The surface we are looking at belongs to a DUF3223 domain-containing protein from Comamonadaceae. The binder covers a patch of helices and loops where aromatic and aliphatic side chains lie among lysines, acids and serines. Nothing here has been tested at the bench: the structures and the effects on binding all come from a model.

Here is the target: MAKSVTLTKSGRHWNTQTEARAHFSEMLGRYRKGQAVPIGKDHDDLLALLEIYDVSGSKRGCGVASFFLDEDREHEGNTNCFYVRRTDGSSEDFSVHKAAIFVSKLQSKK

And here is the starting design, a 91-residue minibinder: GFSYEDYYYYYDFKEYYEQISQLIEQAYPKAKSPRKKKRLAELYKKLDKLYEKAKQIKKAKSKEEAMKMAEEVMDDFFLILEKVLEIIKEQ

Structure prediction before any mutation:
Amino acid sequence: MAKSVTLTKSGRHWNTQTEARAHFSEMLGRYRKGQAVPIGKDHDDLLALLEIYDVSGSKRGCGVASFFLDEDREHEGNTNCFYVRRTDGSSEDFSVHKAAIFVSKLQSKK
Amino acid sequence: GFSYEDYYYYYDFKEYYEQISQLIEQAYPKAKSPRKKKRLAELYKKLDKLYEKAKQIKKAKSKEEAMKMAEEVMDDFFLILEKVLEIIKEQ
């Protein structure tokens, strides 16, 4: 269960999946509904994670413009998630927890 | 104690299914041989069956059984992913 996560493009490494998930949970707590993630470390971490997770490219679509936090429409109530804003103005939800688990598992298979 | 993060990991495999199914759908028309097309179609059938199994995790008798089932389903998702990526690489 101690599966590491490495995001080479943003310079991140966690020895365990739990640490990686904690990093992104803490990041989620720094934003409010509707708030854009500014260019910087959080943006770089989100992009690096998405580029590994999105094996089909379907979440990135025509390209990533930015990330923002908003209400998770699939889970009603007080749950928020990050969204990727594409270059054509469209958006799609981006579960950083599922992504961290996926990337950890993908990297442990090699 | 069942956390929100555990729910995303163990009971909702929708995003993983969508990633792998989209990958297969993109690869299928690009496969140059009938054998590669057949292998992709067989993997898609396995993926659909696996996702139906994933929906049954909430019927487990205990949290421990649910987590064990979820780990098995996740391992099987990755086995399918690996095979799809191998077919794509062979092109």
């Amino acid at each position: 269960m101690a599966k590491s996560v490495t995001l080479t493009k943003s310079g991140r490494h966690w020895n365990t999946q739990t640490e990686a998930r904690a990093h992104f949970s803490e990041m989620l707590g720094r934003y409010r509904k509707g708030q854009a993630v500014p260019i910087g470390k959080d943006h770089d971490d989100l992009l690096a994670l998405l580029e590994i997770y999105d094996v089909s490219g379907s979440k990135r679509g025509c390209g990533v413009a930015s990330f923002f936090l908003d209400e998770d429409r699939e889970h009603e109530g007080n749950t928020n998630c990050f969204y990727v804003r594409r270059t054509d103005g469209s958006s799609e939800d981006f579960s950083v927890h599922k992504a961290a688990i996926f990337v950890s598992k993908l990297q442990s298979k090699k | 104690g069942f956390s929100y993060e555990d729910y995303y990991y163990y009971y909702d495999f929708k995003e993983y299914y969508e990633q792998i199914s989209q990958l297969i759908e993109q690869a299928y028309p690009k496969a140059k041989s009938p054998r590669k097309k057949k292998r992709l179609a067989e993997l898609y059938k396995k993926l659909d069956k696996l996702y139906e199994k994933a929906k049954q995790i909430k019927k487990a008798k205990s949290k421990e059984e649910a987590m064990k089932m979820a780990e098995e389903v996740m391992d099987d998702f990755f086995l399918i992913l690996e095979k799809v990526l191998e077919i794509i690489k062979e092109q």

At the outset, the binder's helix 2 lies against the target's Y53, K98 and the loop from D54 to K59. Helix 4 covers the target's F102, K105, L106 and K109, while helix 1 reaches toward H75. A script picks the substitutions, always starting from the best design so far.

## Variant 1: positions 15 and 81

With E to A at position 15 and L to V at position 81, the predicted association with the target deteriorates sharply. The binder's E15 forms a salt bridge with the target's K59, hydrogen-bonds to Y53 and rests against K98. Alanine only grazes Y53 and K98. Meanwhile, the shorter V81 loses leucine's contact with the target's F102. Losing the charge pair is a plausible cause, but we cannot separate the two substitutions. We keep the starting design.

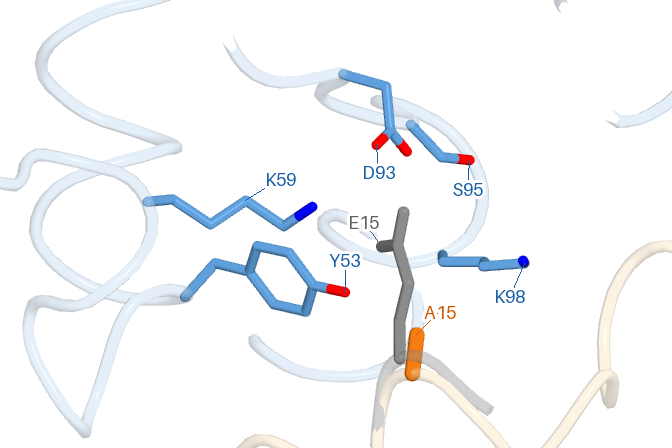
E to A at position 15 beside the target's Y53, K59 and K98, with the old side chain gray, the new one orange and target residues blue. The close-ups each come from a single predicted structure, whose polar contacts are dashed; the description keeps to bonds found in a majority of the models.

## Variant 2: positions 4 and 8

As for Y to L at position 4 and Y to H at position 8, the binder is predicted to bind about as well as before. Both tyrosines lean on the target's H75, and Y8 also touches K98 and hydrogen-bonds to D72. Neither replacement holds a lasting contact, which suggests that this edge of the interface contributes little. The starting design stays.

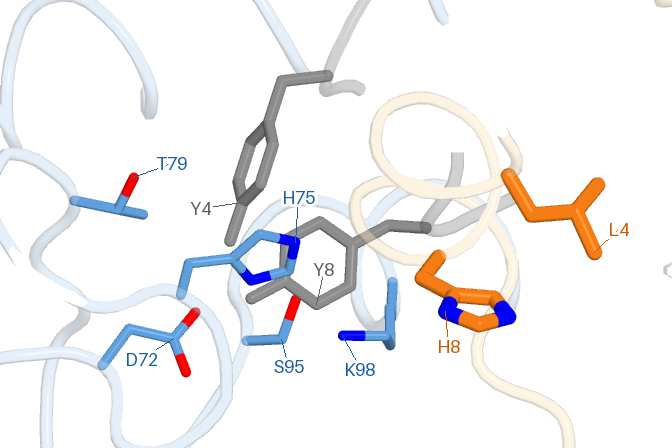
Y to L at position 4 and Y to H at position 8, with the target's D72, H75 and K98.

## Variant 3: position 15

It seems from the prediction that the variant with E to R at position 15 binds less strongly than the best design so far. Arginine still reaches the target's Y53 and K59, but a positive charge now faces that lysine where there had been a salt bridge. The binder shifts, and its Y16 loses hold of the target's Y53 and K98. Repulsion is the likely explanation, and we leave this one behind.

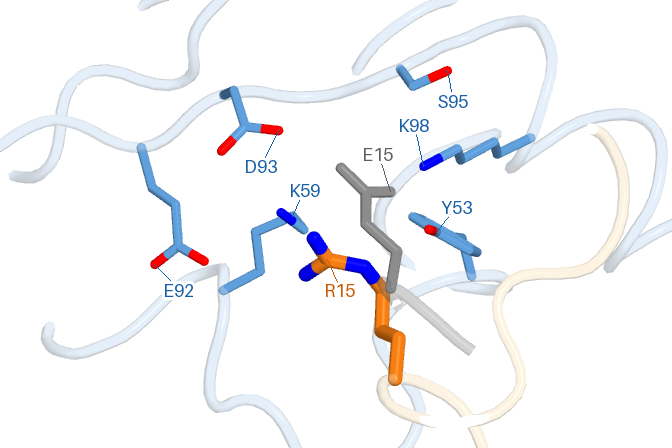
E to R at position 15, with the target's Y53, K59, D93 and K98.

## Variant 4: position 22

Now take Q to N at position 22, and the computed affinity increases. Glutamine only brushes the target's S56 and S58, whereas asparagine makes a hydrogen bond to S58. It carries the same amide on a shorter arm, which may place it better against the serine with less flexibility to give up. This becomes the best design so far.

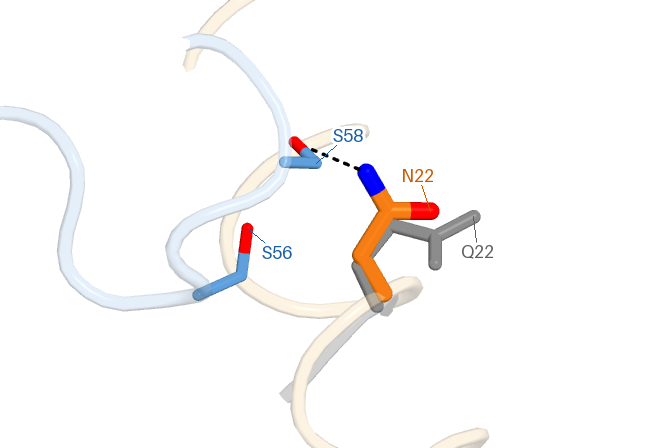
Q to N at position 22, beside the target's S56 and S58.

## Variant 5: position 19

With Q to N at position 19, the modelled association deteriorates. The binder's Q19 is knitted into the target's loop, packing against D54 and V55 and hydrogen-bonding to D54, S56 and the backbone of V55 and S56. Asparagine bonds only to the backbone of Y53 and V55. So the same shortening has the opposite effect here, probably because the amide needs glutamine's reach. We keep Q19.

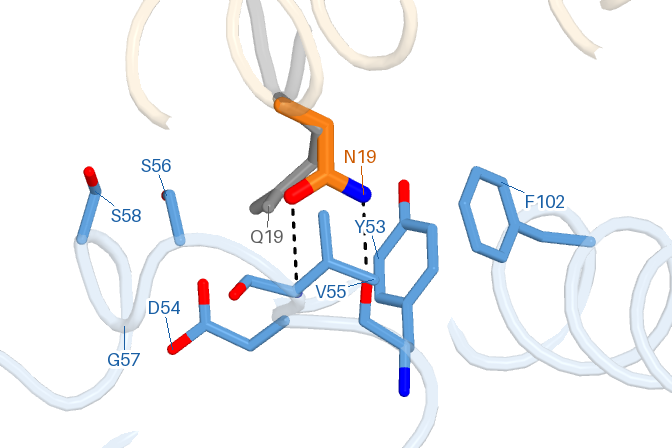
Q to N at position 19, with the target's Y53, D54, V55 and S56.

## Variant 6: positions 16 and 19

As for Y to P at position 16 together with Q to N at position 19, the binder is expected to bind far worse. The model cannot place it with confidence, so we have no new contacts to read. We do know that Y16 normally nestles against the target's Y53, K98 and F102 and hydrogen-bonds to the backbone of K98. Proline removes that ring and tends to disrupt a helix, which plausibly compounds the cost of N19. Neither substitution is kept.

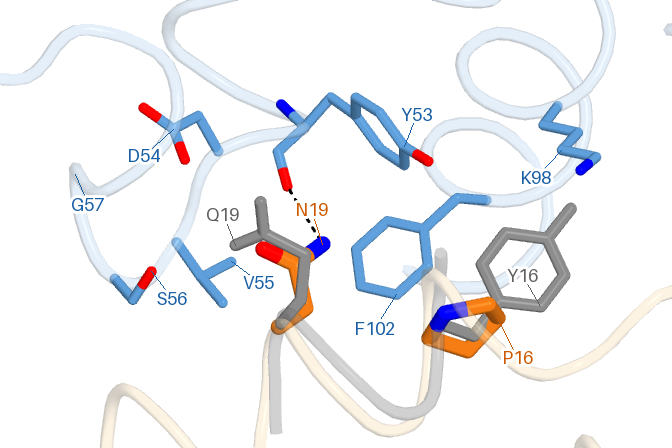
Y to P at position 16 and Q to N at position 19, with the target's Y53, D54, S56, K98 and F102.

## Variant 7: positions 15 and 78

The variant with E to D at position 15 and F to I at position 78 is predicted to bind more strongly than the best design so far. Aspartate gives up the hydrogen bond to the target's Y53 but preserves the salt bridge with K59. Isoleucine covers the same target residues as phenylalanine: F102, K105, L106 and K109. Nearby, the binder's M74 gains contact with F102, and its E71 pairs with K105. Perhaps a smaller hydrophobic side chain lets helix 4 settle in, though neither substitution can claim the credit alone. Both go forward.

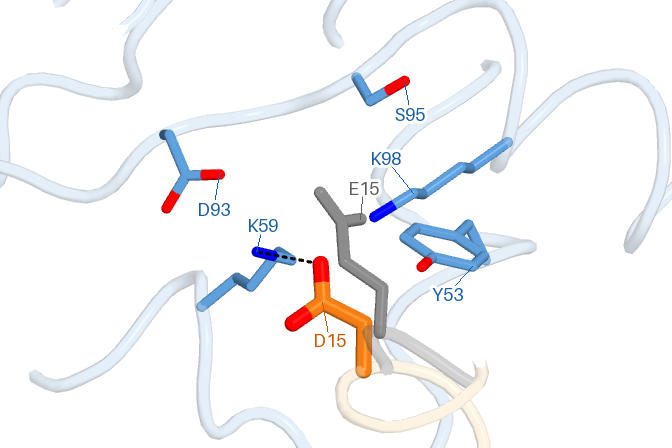
E to D at position 15, with the target's Y53, K59, D93 and K98.

## Variant 8: positions 11 and 23

For Y to M at position 11 and L to I at position 23, the predicted affinity is maintained. Position 11 hardly meets the target's I101 with either side chain. L23 sits against the target's V55 and S56, which isoleucine only skims. The binder also shifts, bringing its Y4 onto the target's R21 and its Y7 onto H97 and K98, so gains may offset losses. We adopt neither substitution.

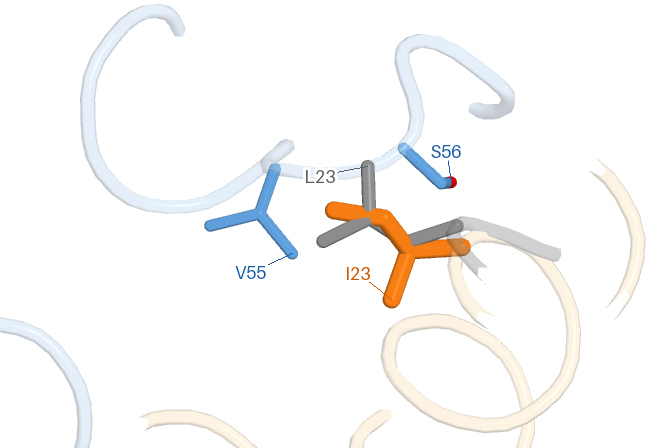
L to I at position 23, beside the target's V55 and S56.

## Variant 9: positions 71 and 82

With E to L at position 71 and E to D at position 82, the computed association weakens. Leucine cannot replace E71's salt bridge with the target's K105 and finds no stable partner. D82 keeps the contact with the target's K109 and adds a salt bridge to it, but the binder's D15 loses its own with K59. The lost charge pairs may outweigh the new one. The best design so far is unchanged.

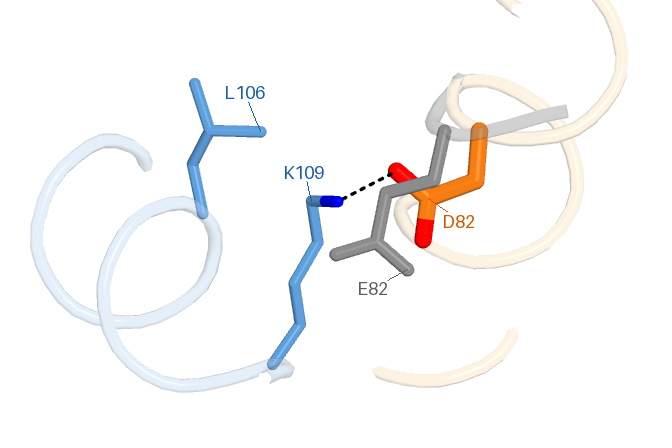
E to D at position 82, with the target's L106 and K109.

## Variant 10: positions 16 and 71

As for Y to D at position 16 and E to V at position 71, predicted binding ends up far worse. Aspartate touches the target's F102 but loses tyrosine's grip on Y53 and K98, leaving a small charged group where a broad ring lay. Valine trades the salt bridge with the target's K105 for a contact with M1, and the binder moves. Both losses probably matter, and we discard the pair.

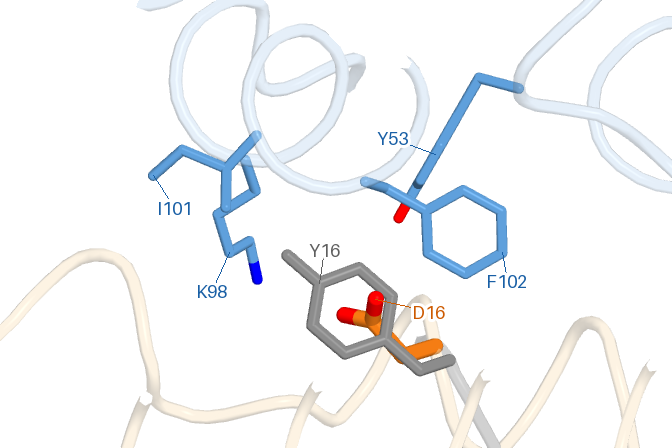
Y to D at position 16, with the target's Y53, K98, I101 and F102.

## Variant 11: positions 12 and 81

The model suggests that the variant with D to F at position 12 and L to Y at position 81 binds less strongly. Phenylalanine removes a negative charge near the target's E74, but scarcely reaches K98. In the best design so far, L81 contacts the target's V55, F102 and L106. Tyrosine loses F102, and the binder's L23 comes away from V55 and S56. The ring may be too bulky here, although position 12 could share the blame. Neither is retained.

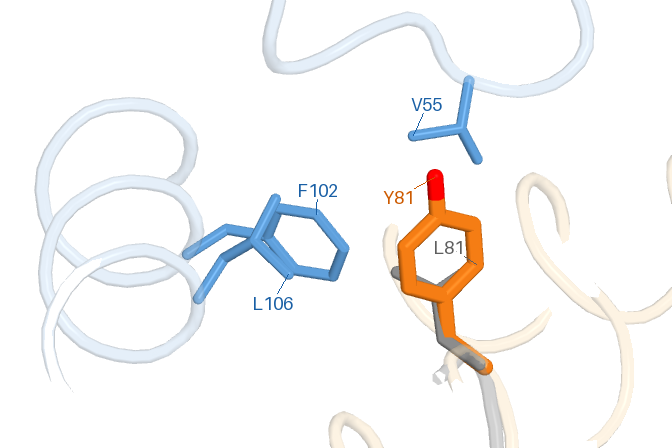
L to Y at position 81, with the target's V55, F102 and L106.

## Variant 12: positions 19 and 22

Next come Q to A at position 19 and N to H at position 22, and the modelled affinity decreases. Alanine forfeits Q19's hydrogen bonds to the target's loop. Histidine bonds to the target's S58, which N22 only grazes in this comparison, so the asparagine's bond may be intermittent. The binder's D15 also switches from the target's K59 to K98. Given variant 5, losing glutamine is the likelier cause. Q19 and N22 remain.

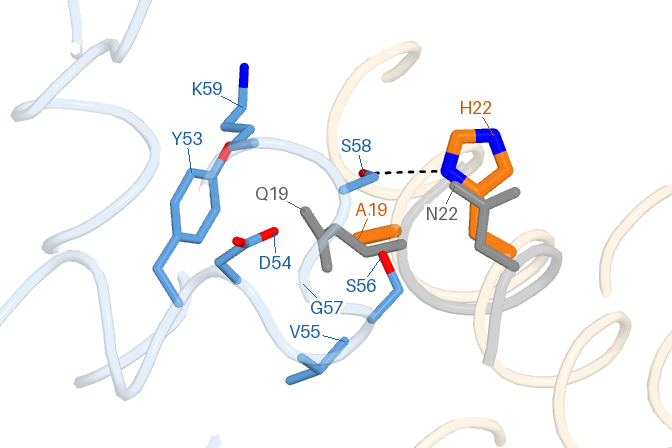
Q to A at position 19 and N to H at position 22, along the target's Y53 to K59.

## Variant 13: position 85

With L to R at position 85, the predicted association holds. Leucine has no persistent contact with the target, and arginine just brushes V55 and L106. Elsewhere, the binder's D15 gains a salt bridge with the target's K98, while its L81 slips off L106. Position 85 appears peripheral, and we stay with leucine.

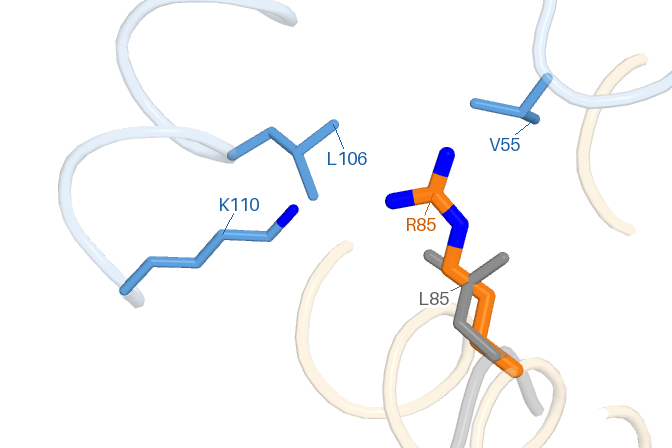
L to R at position 85, with the target's V55, L106 and K110.

## Variant 14: position 4

As for Y to P at position 4, the binder is expected to bind about as well as before. By now Y4 has no regular contact with the target, and proline has none either. The binder's D15 again picks up the target's K98, without evident benefit. Proline is probably tolerated because it sits near the start of helix 1. It is not carried forward.

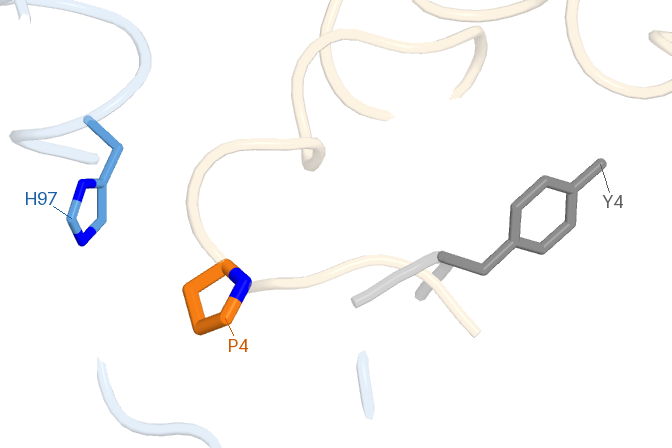
Y to P at position 4 with the target's H97, the old binder laid onto the new pose.

## Variant 15: positions 74 and 78

The variant with M to T at position 74 and I to T at position 78 is predicted to bind far less strongly. M74 lies across the target's I101, F102 and K105, and threonine keeps only K105. At position 78, threonine retains the target's F102 and L106 but loses K105 and K109. Small polar side chains presumably cover this hydrophobic surface poorly, including the carbon stems of its lysines. We keep M74 and I78.

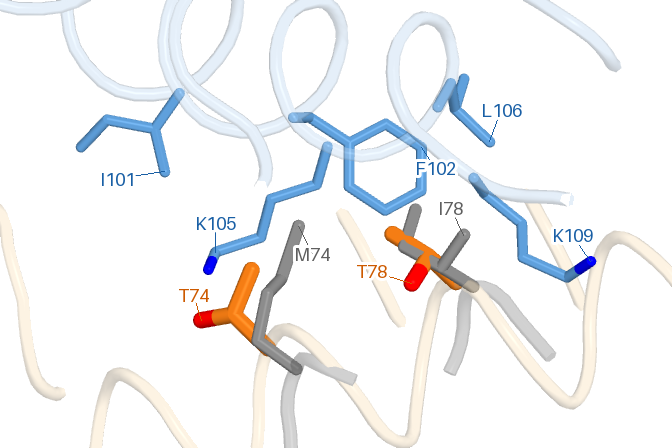
M to T at position 74 and I to T at position 78, with the target's I101, F102, K105, L106 and K109.

## Variant 16: positions 71 and 81

For E to D at position 71 and L to V at position 81, the computed affinity increases. D71 keeps the salt bridge with the target's K105 and adds one with K3. V81 gives up the target's V55 and L106 but stays on F102. The extra charge pair is an attractive explanation, though we have not seen either substitution alone. Both are kept. Notice that V81 also appeared in variant 1, which points suspicion there toward the alanine.

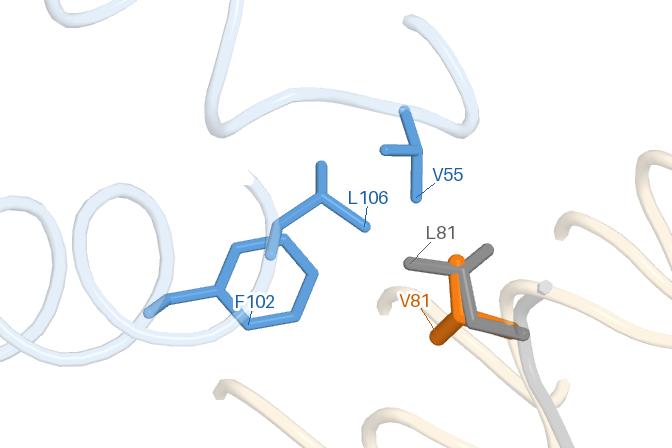
L to V at position 81, with the target's V55, F102 and L106.

## What this target wants

Variant 16 is our best design overall, carrying D15, N22, D71, I78 and V81. It is predicted to bind far better than the starting design, and its interface is modelled with confidence.

Here is its sequence: GFSYEDYYYYYDFKDYYEQISNLIEQAYPKAKSPRKKKRLAELYKKLDKLYEKAKQIKKAKSKEEAMKMADEVMDDFILIVEKVLEIIKEQ

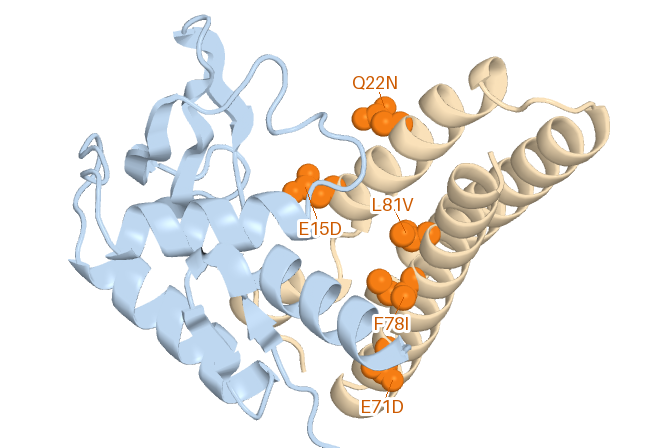
The whole final complex, with the target pale blue, the binder pale orange and the side chains that differ from the start as orange spheres.

The predictions favor a hydrophobic center around the target's F102: tyrosine at binder position 16, methionine at 74, isoleucine at 78 and a modest aliphatic side chain at 81. Along the target's loop from D54 to S58, they favor glutamine's reach at position 19 and the shorter asparagine at 22. Around these, they favor acids facing lysines, with aspartate at 15 for the target's K59 and at 71 for K3 and K105. Binder positions 4, 8, 11 and 85 appear more forgiving.

They argue against a positive charge at position 15 and a shorter side chain at 19. With less certainty, since these substitutions came in pairs, they also discourage removing the acid at 15 or 71, a bulky ring at 81, proline or aspartate at 16, and small polar residues at 74 and 78.